# Recognizing a helical face of a HEPN domain

A surface that mixes hydrocarbon with charge poses a double problem: a binder must cover the nonpolar side chains while leaving nearby charges either paired or in water. Here that surface belongs to a HEPN domain-containing protein from Sulfolobaceae, and its partner is a 90-residue minibinder.

Target sequence: MNNSALASEYLLRATRTLKESTEAFNDGDLYFTVVRCKETLDNIASTLLSLYAVIPESGSSVDVLGYLIESRELDRTTKAVISEIQDLWREIFPLTLLHESPTKAPSVPARQGEVDLLLKRVTSVFDKVREIFDGFHN

Starting binder: MSRRRRAERAGLSEEEFDRYKEEFLRLMRELLRTGDYSKLDRIIELAEKLDLSDDDIQGLKDMKDFIEEMGFSKSVKPFIKGLIEEVEEW

Structure prediction before any mutation:
């Protein structure tokens, strides 16, 4: 499967994981909202890597985005979008760890506002990646 | 992998495989040309009969969900084209 086809597949997968995140948030399941946001970030990272023919050997696609910045001539908009994905990835990671205690659930009132903001920002960066993708496919 | 080996893996005779493959490609090309996704459930069924990879089958299901929510757009076209090109070589 070629680069554009693979990028399209990851973008479609990101659409699904973002929808699932929104549904989880509306159901009040903040942990699942965060997990699906993390998957969405990884899927849109995979979208960008696929457009540039970069295949990560292991680990998360977000971890490889720095390589893309250093190894390719990217325009300013694409660099900014990658930076936003990386910033969100760093912010989201601690939130996924808070549910590792088997005897405690995350504090719902303190987290709801943070997760709502996270979901809005992930939605925004997803839209920017879709625009970058569409720009490759006039 | 030979066409005979692919038919065997799918549990089909070579004749059955060819018929399903030709229908799959016809419907996929129609989808690409017109944007009419009314036969997408049949396309997914054919993908399962032809033993497409789990990733490709999930991609078709994800595409169905995308089109139902956002409409047919250029976001889906490269996936459709890529899958057509892959199956044509079988």
């Amino acid at each position: 499967m070629n680069n554009s086809a693979l990028a399209s597949e990851y973008l479609l997968r990101a659409t699904r994981t973002l929808k699932e995140s929104t549904e989880a948030f509306n159901d009040g399941d903040l942990y699942f909202t965060v997990v699906r946001c993390k998957e969405t970030l990884d899927n849109i990272a995979s979208t960008l890597l696929s457009l540039y023919a970069v295949i990560p050997e292991s680990g998360s696609s977000v971890d490889v985005l720095g390589y893309l910045i250093e190894s390719r001539e990217l325009d300013r908009t694409t660099k900014a979008v990658i930076s936003e994905i990386q910033d969100l990835w760093r912010e989201i990671f601690p939130l996924t760890l808070l549910h590792e205690s088997p005897t405690k659930a995350p504090s719902v009132p303190a987290r709801q506002g943070e997760v709502d903001l996270l979901l809005k920002r992930v939605t925004s960066v997803f839209d920017k990646v879709r625009e970058i993708f569409d720009g490759f496919h006039n | 992998m030979s066409r005979r080996r692919r038919a065997e893996r799918a549990g089909l005779s070579e004749e059955e495989f060819d018929r399903y493959k030709e229908e799959f490609l016809r419907l996929m090309r129609e989808l690409l040309r017109t944007g009419d996704y009314s036969k997408l459930d049949r396309i997914i069924e054919l993908a399962e009969k032809l033993d497409l990879s789990d990733d490709d089958i999930q991609g078709l299901k994800d595409m169905k969900d995308f089109i139902e929510e956002m409409g047919f757009s250029k976001s889906v076209k490269p996936f459709i084209k890529g899958l057509i090109e892959e199956v044509e070589e079988w």

All structures and effects on binding are computed predictions, not measurements. Residues belong to the binder unless marked as the target's. Each variant is compared with the parent sequence, the best design up to that point.

Initially, M63 and F66 of helix 4 and F79 of helix 5 gather around target L12. D62 and E69 form salt bridges with target R16 and K19, respectively, while K74 and S75 in the connecting loop meet target D134.

## Helix 4 and the adjoining loop

There is reason to expect that Q58R with D62E makes binding much weaker. In the parent, Q58 grazes target R16, while D62 pairs with that arginine and touches target L12. The variant has no reliable placement, so repulsion between R58 and target R16 is only a possible explanation.

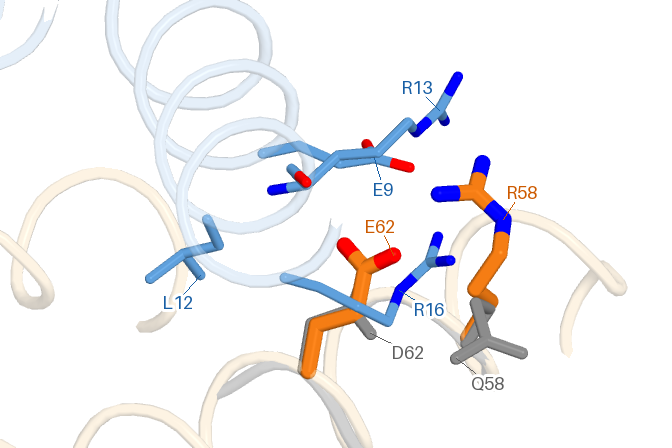
Q58R and D62E overlaid on the parent's pose near target E9, L12, R13 and R16, with old side chains gray, new ones orange and target residues blue. These views use one predicted model apiece and draw its polar contacts as dashes; the discussion ignores those that don't recur across predictions.

The predicted effect of D56S with M70R is improved target engagement. S56 removes a negative charge near target E9. Where M70 only brushes target T15, R70 lies against target F126 and pairs with target D127, though close to the like-charged target R130. D65 also gains a salt bridge to target K19. Better charge matching at either site could be responsible, and both mutations are kept.

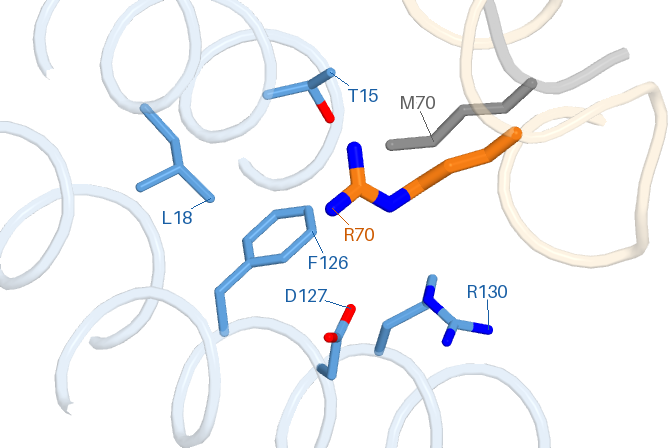
M70R beside target T15, L18, F126, D127 and R130.

The M63Y/S75K variant is predicted to leave the binder far less able to bind. M63 ordinarily rests on target L12, and S75 hydrogen-bonds to target S8 and D134. No dependable complex emerges; tyrosine may crowd the nonpolar center, or lysine may fit the loop poorly.

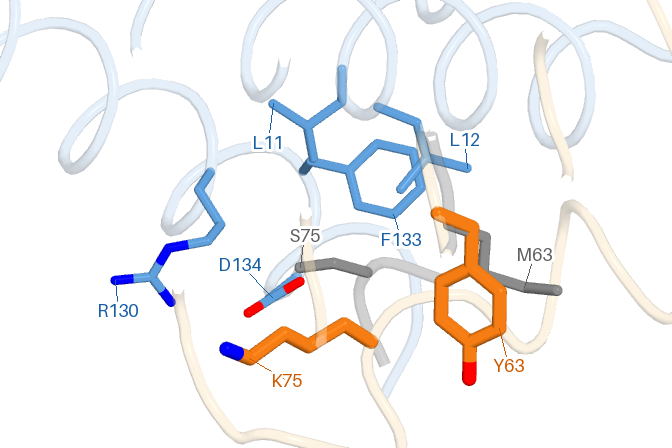
M63Y and S75K overlaid on the parent's pose near target L11, L12, R130, F133 and D134.

With D62N, F66L, R70I and K74R, the binder is a much weaker predicted hit. These mutations remove the charges that pair with target R16 and D127, shrink the side chain covering target L12, T15 and R130, and alter the contact point for target D134 and N138. The variant cannot be placed confidently, and the loss cannot be assigned to one mutation.

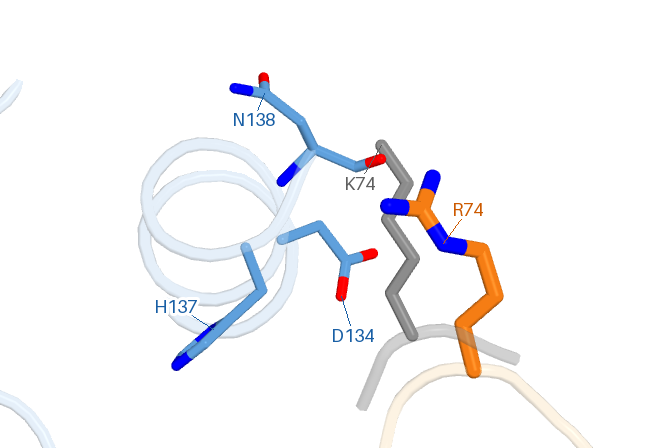
K74R beside target D134, H137 and N138.

## The nonpolar center and its margins

The D55E/F79G variant shows sharply reduced binding in the model. Glutamate preserves the negative charge near target E9, while glycine deletes the ring lying against target E9 and L12. Lost packing and a more flexible helix 5 are plausible causes, although the bound arrangement is uncertain.

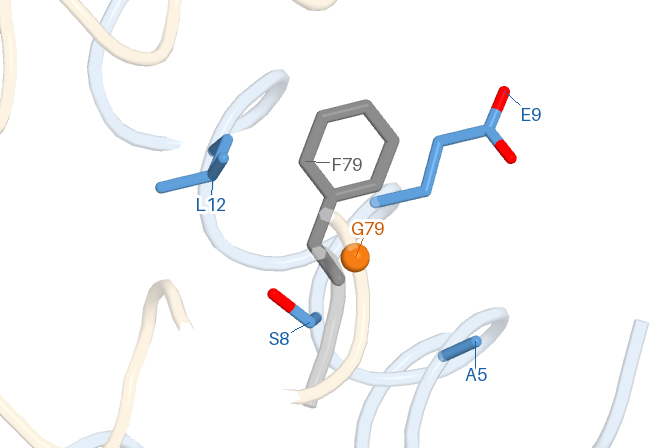
F79G beside target A5, S8, E9 and L12.

The modelled interaction suffers greatly with E69R and K74R. E69 only skims target T15 and K19 in this parent, whereas R69 brings a positive side chain against that lysine. R74 still touches target D134 but lacks K74's hydrogen bond to target N138. Either change could be costly.

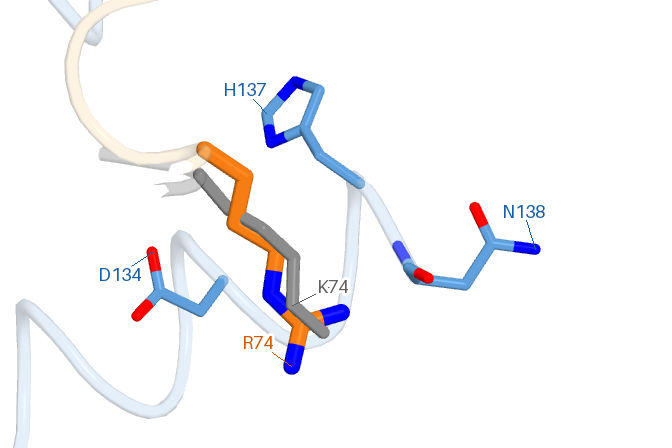
K74R with target D134, H137 and N138.

## The loop and the middle of helix 4

There is reason to expect that D65E with S75H makes binding stronger. H75 retains hydrogen bonds to target S8 and D134 and adds packing against target L11, R130, F133 and D134. That broader contact may outweigh the loss of D65's salt bridge to target K19 and of some packing by Q58, F66 and R70. Both mutations enter the parent sequence.

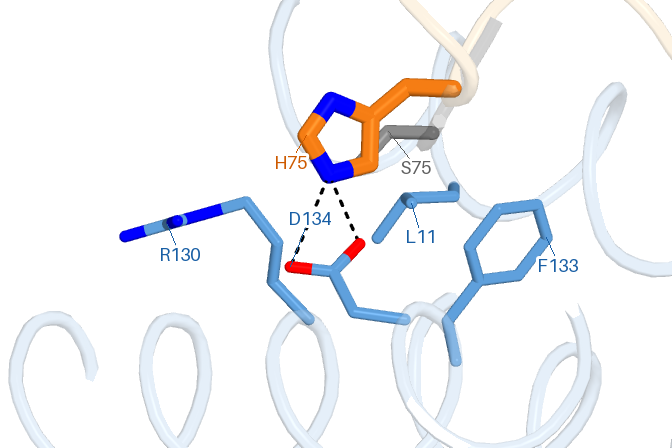
S75H among target L11, R130, F133 and D134.

The computed effect of D62G with L83F is greatly reduced engagement. Glycine gives up the salt bridge to target R16 and most contact with target L12. L83 grazes target M1, but F83 finds no lasting partner. Although D55 and Q58 gain contact with target R13, packing on target K19 and H137 diminishes, suggesting a shifted interface.

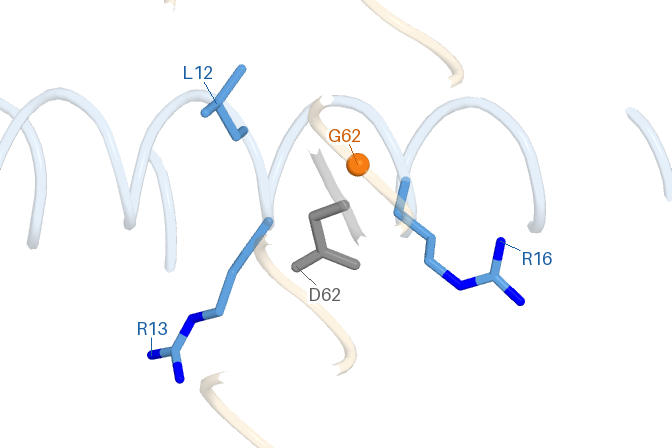
D62G beside target L12, R13 and R16.

The D62W/H75M variant is expected to be far less able to bind. W62 lies against target R13 and R16 but cannot form a salt bridge. M75 covers target L11, L12, R130 and F133 but loses the hydrogen bond to target D134. The new packing apparently fails to compensate, even with E65 now pairing with target R16.

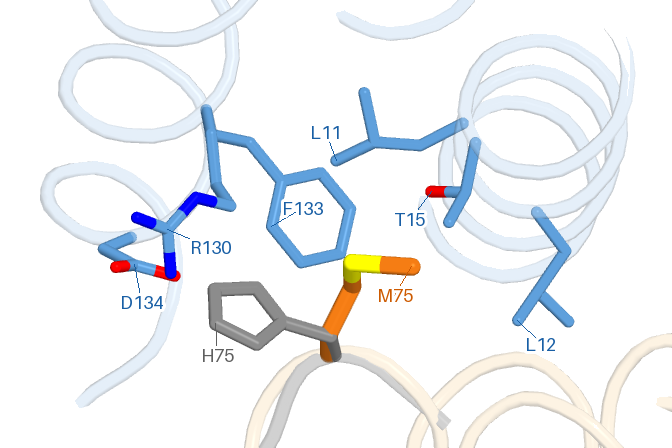
H75M among target L11, L12, T15, R130, F133 and D134.

With D62E and E65D, the binder is a much weaker predicted hit. In the parent, D62 pairs with target R16 while E65 skims target R16 and K19. Swapping them conserves charge yet yields no trustworthy complex, so side-chain reach may matter.

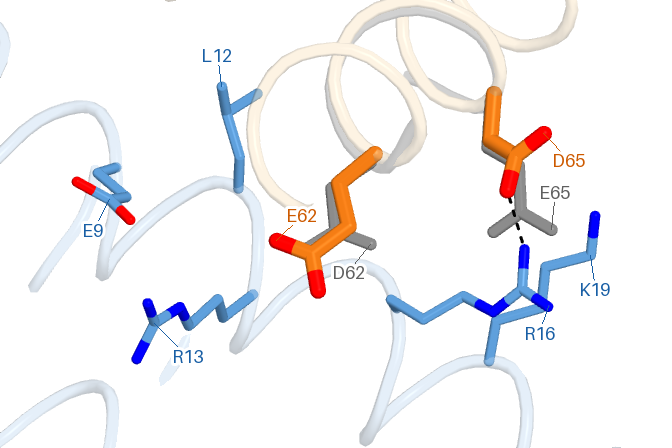
D62E and E65D near target E9, L12, R13, R16 and K19.

## Helix 5 and the loop leading into it

The V76H/G82A variant shows greatly reduced computed binding. V76 sits against target L12, which H76 hardly reaches, and F66 also loses that contact. E69's salt bridge to target K19 disappears, though R70 gains one to target D127. Position 82 stays peripheral, making a bulky polar ring at the nonpolar center the likelier cause.

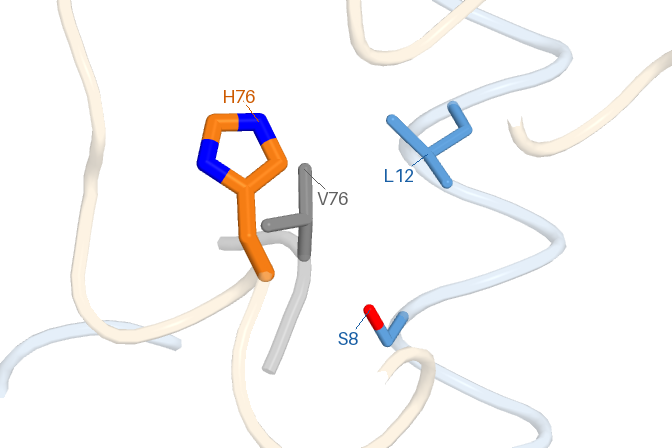
V76H beside target S8 and L12.

The predicted interaction suffers severely with Q58E, E69K, K74P and I80V. Q58 and I80 have little or no target contact in the parent. However, K69 reverses the charge facing target K19, and proline constrains the loop that meets target D134. Both are suspects, but no reliable structure is available to distinguish them.

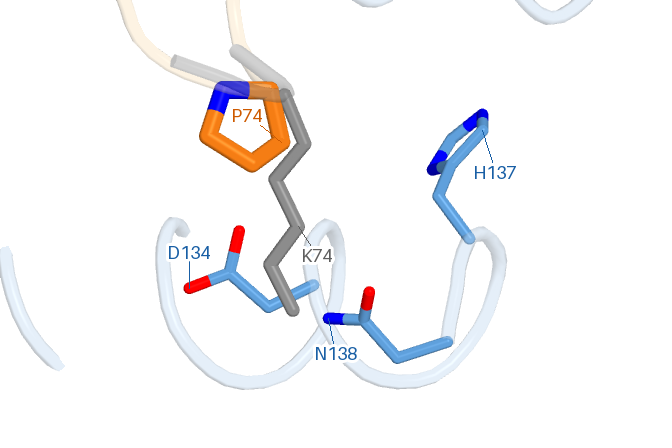
K74P beside target D134, H137 and N138.

## Along helix 4 to the loop

There is reason to expect that D55H with K74M makes binding weaker. H55 replaces a like-charge encounter with target E9 by a hydrogen bond, which looks favorable. M74, however, contacts target H137 instead of target D134. Losing the lysine beside that acid may outweigh the gain.

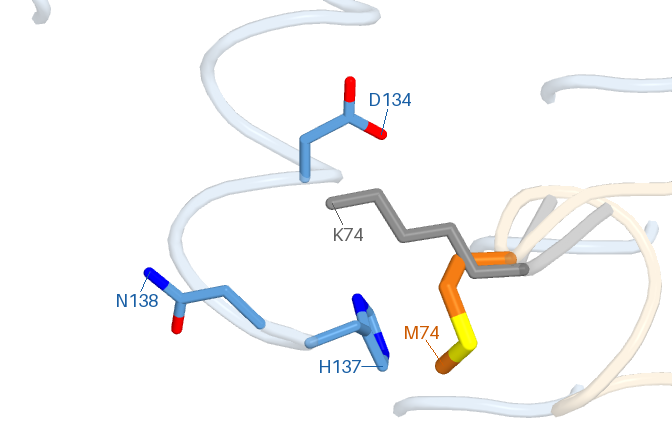
K74M beside target D134, H137 and N138.

The predicted effect of D55M with E69I is much poorer engagement. M55 rests against target E9 without charge repulsion, and I69 still touches target K19 but cannot pair with it. Nonpolar contact seems a poor substitute for that salt bridge.

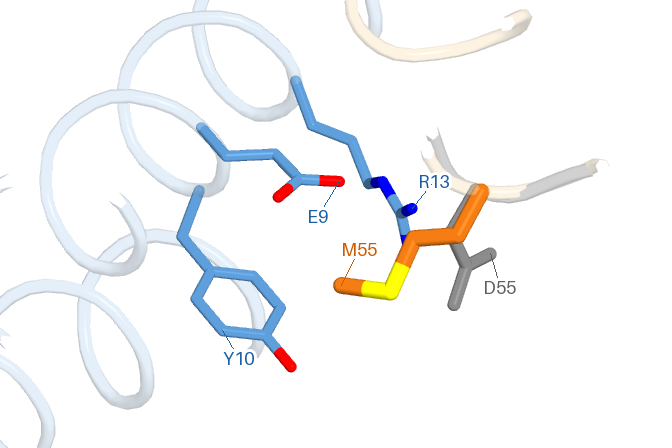
D55M beside target E9, Y10 and R13.

The D55K/F66M variant is expected to leave the binder far less able to bind. Lysine could in principle complement target E9, but methionine removes the rigid ring covering target L12 and T15. With the complex poorly defined, that loss remains a tentative explanation.

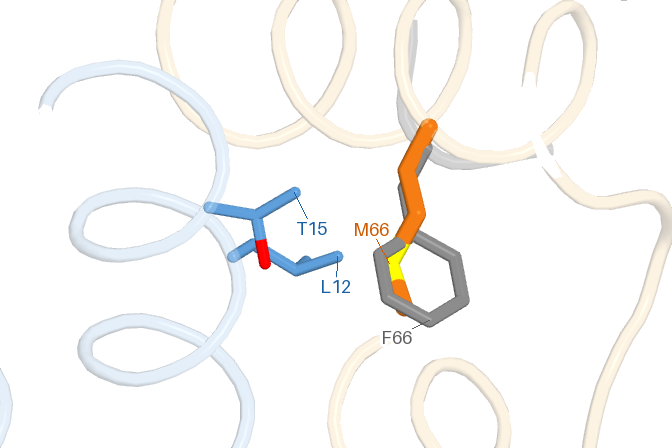
F66M beside target L12 and T15.

With D62G, E65L, H75S and K81E, the binder is a stronger predicted hit. G62 again forfeits the salt bridge to target R16, but L65 now lies against target R16 and K19, whose long hydrocarbon stems suit leucine. S75 gives up histidine's packing while keeping the hydrogen bonds to target S8 and D134. D55 and Q58 gain contact with target R13, and position 81 stays off the interface.

Since D62G also appears in the unfavorable pairing with L83F, its value seems to depend on its companions. L65 may compensate for it, though no variant isolates that effect. All four mutations are kept.

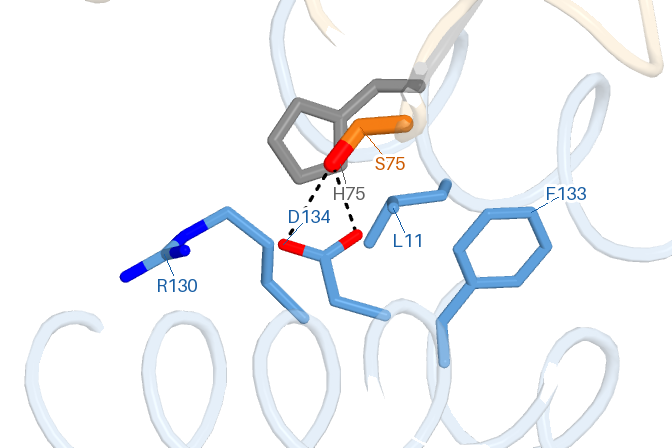
H75S among target L11, R130, F133 and D134.

## The whole interface

This last variant is the best overall, with predicted binding far better than at the start. Its net mutations are D56S, D62G, D65L, M70R and K81E.

Final binder: MSRRRRAERAGLSEEEFDRYKEEFLRLMRELLRTGDYSKLDRIIELAEKLDLSDDSIQGLKGMKLFIEERGFSKSVKPFIEGLIEEVEEW

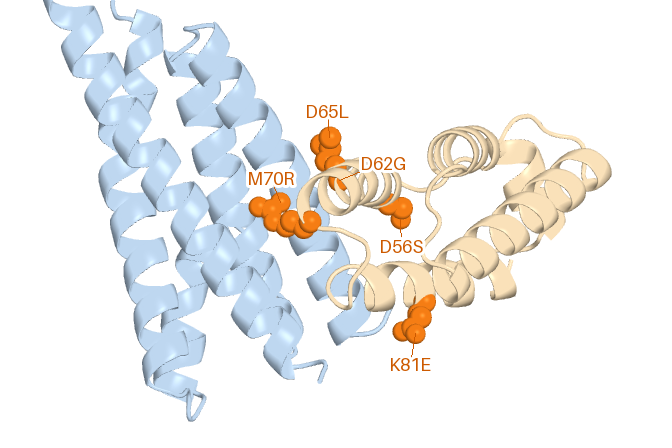
The final complex, with the target pale blue, the binder pale orange and side chains that differ from the start as orange spheres.

The predictions favor a nonpolar cluster around target L12, made of M63, V76 and the aromatic F66 and F79, with P78 covering target S4, S8, F133 and H137. In the loop, they favor lysine at 74 and a residue at 75, serine or histidine, that hydrogen-bonds to target D134.

At the rim, the favored design pairs E69 with target K19, R70 with target D127 and D55 with target R13, and keeps position 56 neutral. Target R16 can be met by aspartate at 62 or, in the final combination, by leucine at 65 with glycine at 62.

Because every variant combines mutations, individual cautions remain inferences. The predictions argue against removing the central aromatic rings, putting large polar rings at 63 or 76, losing the acid at 69 and replacing K74.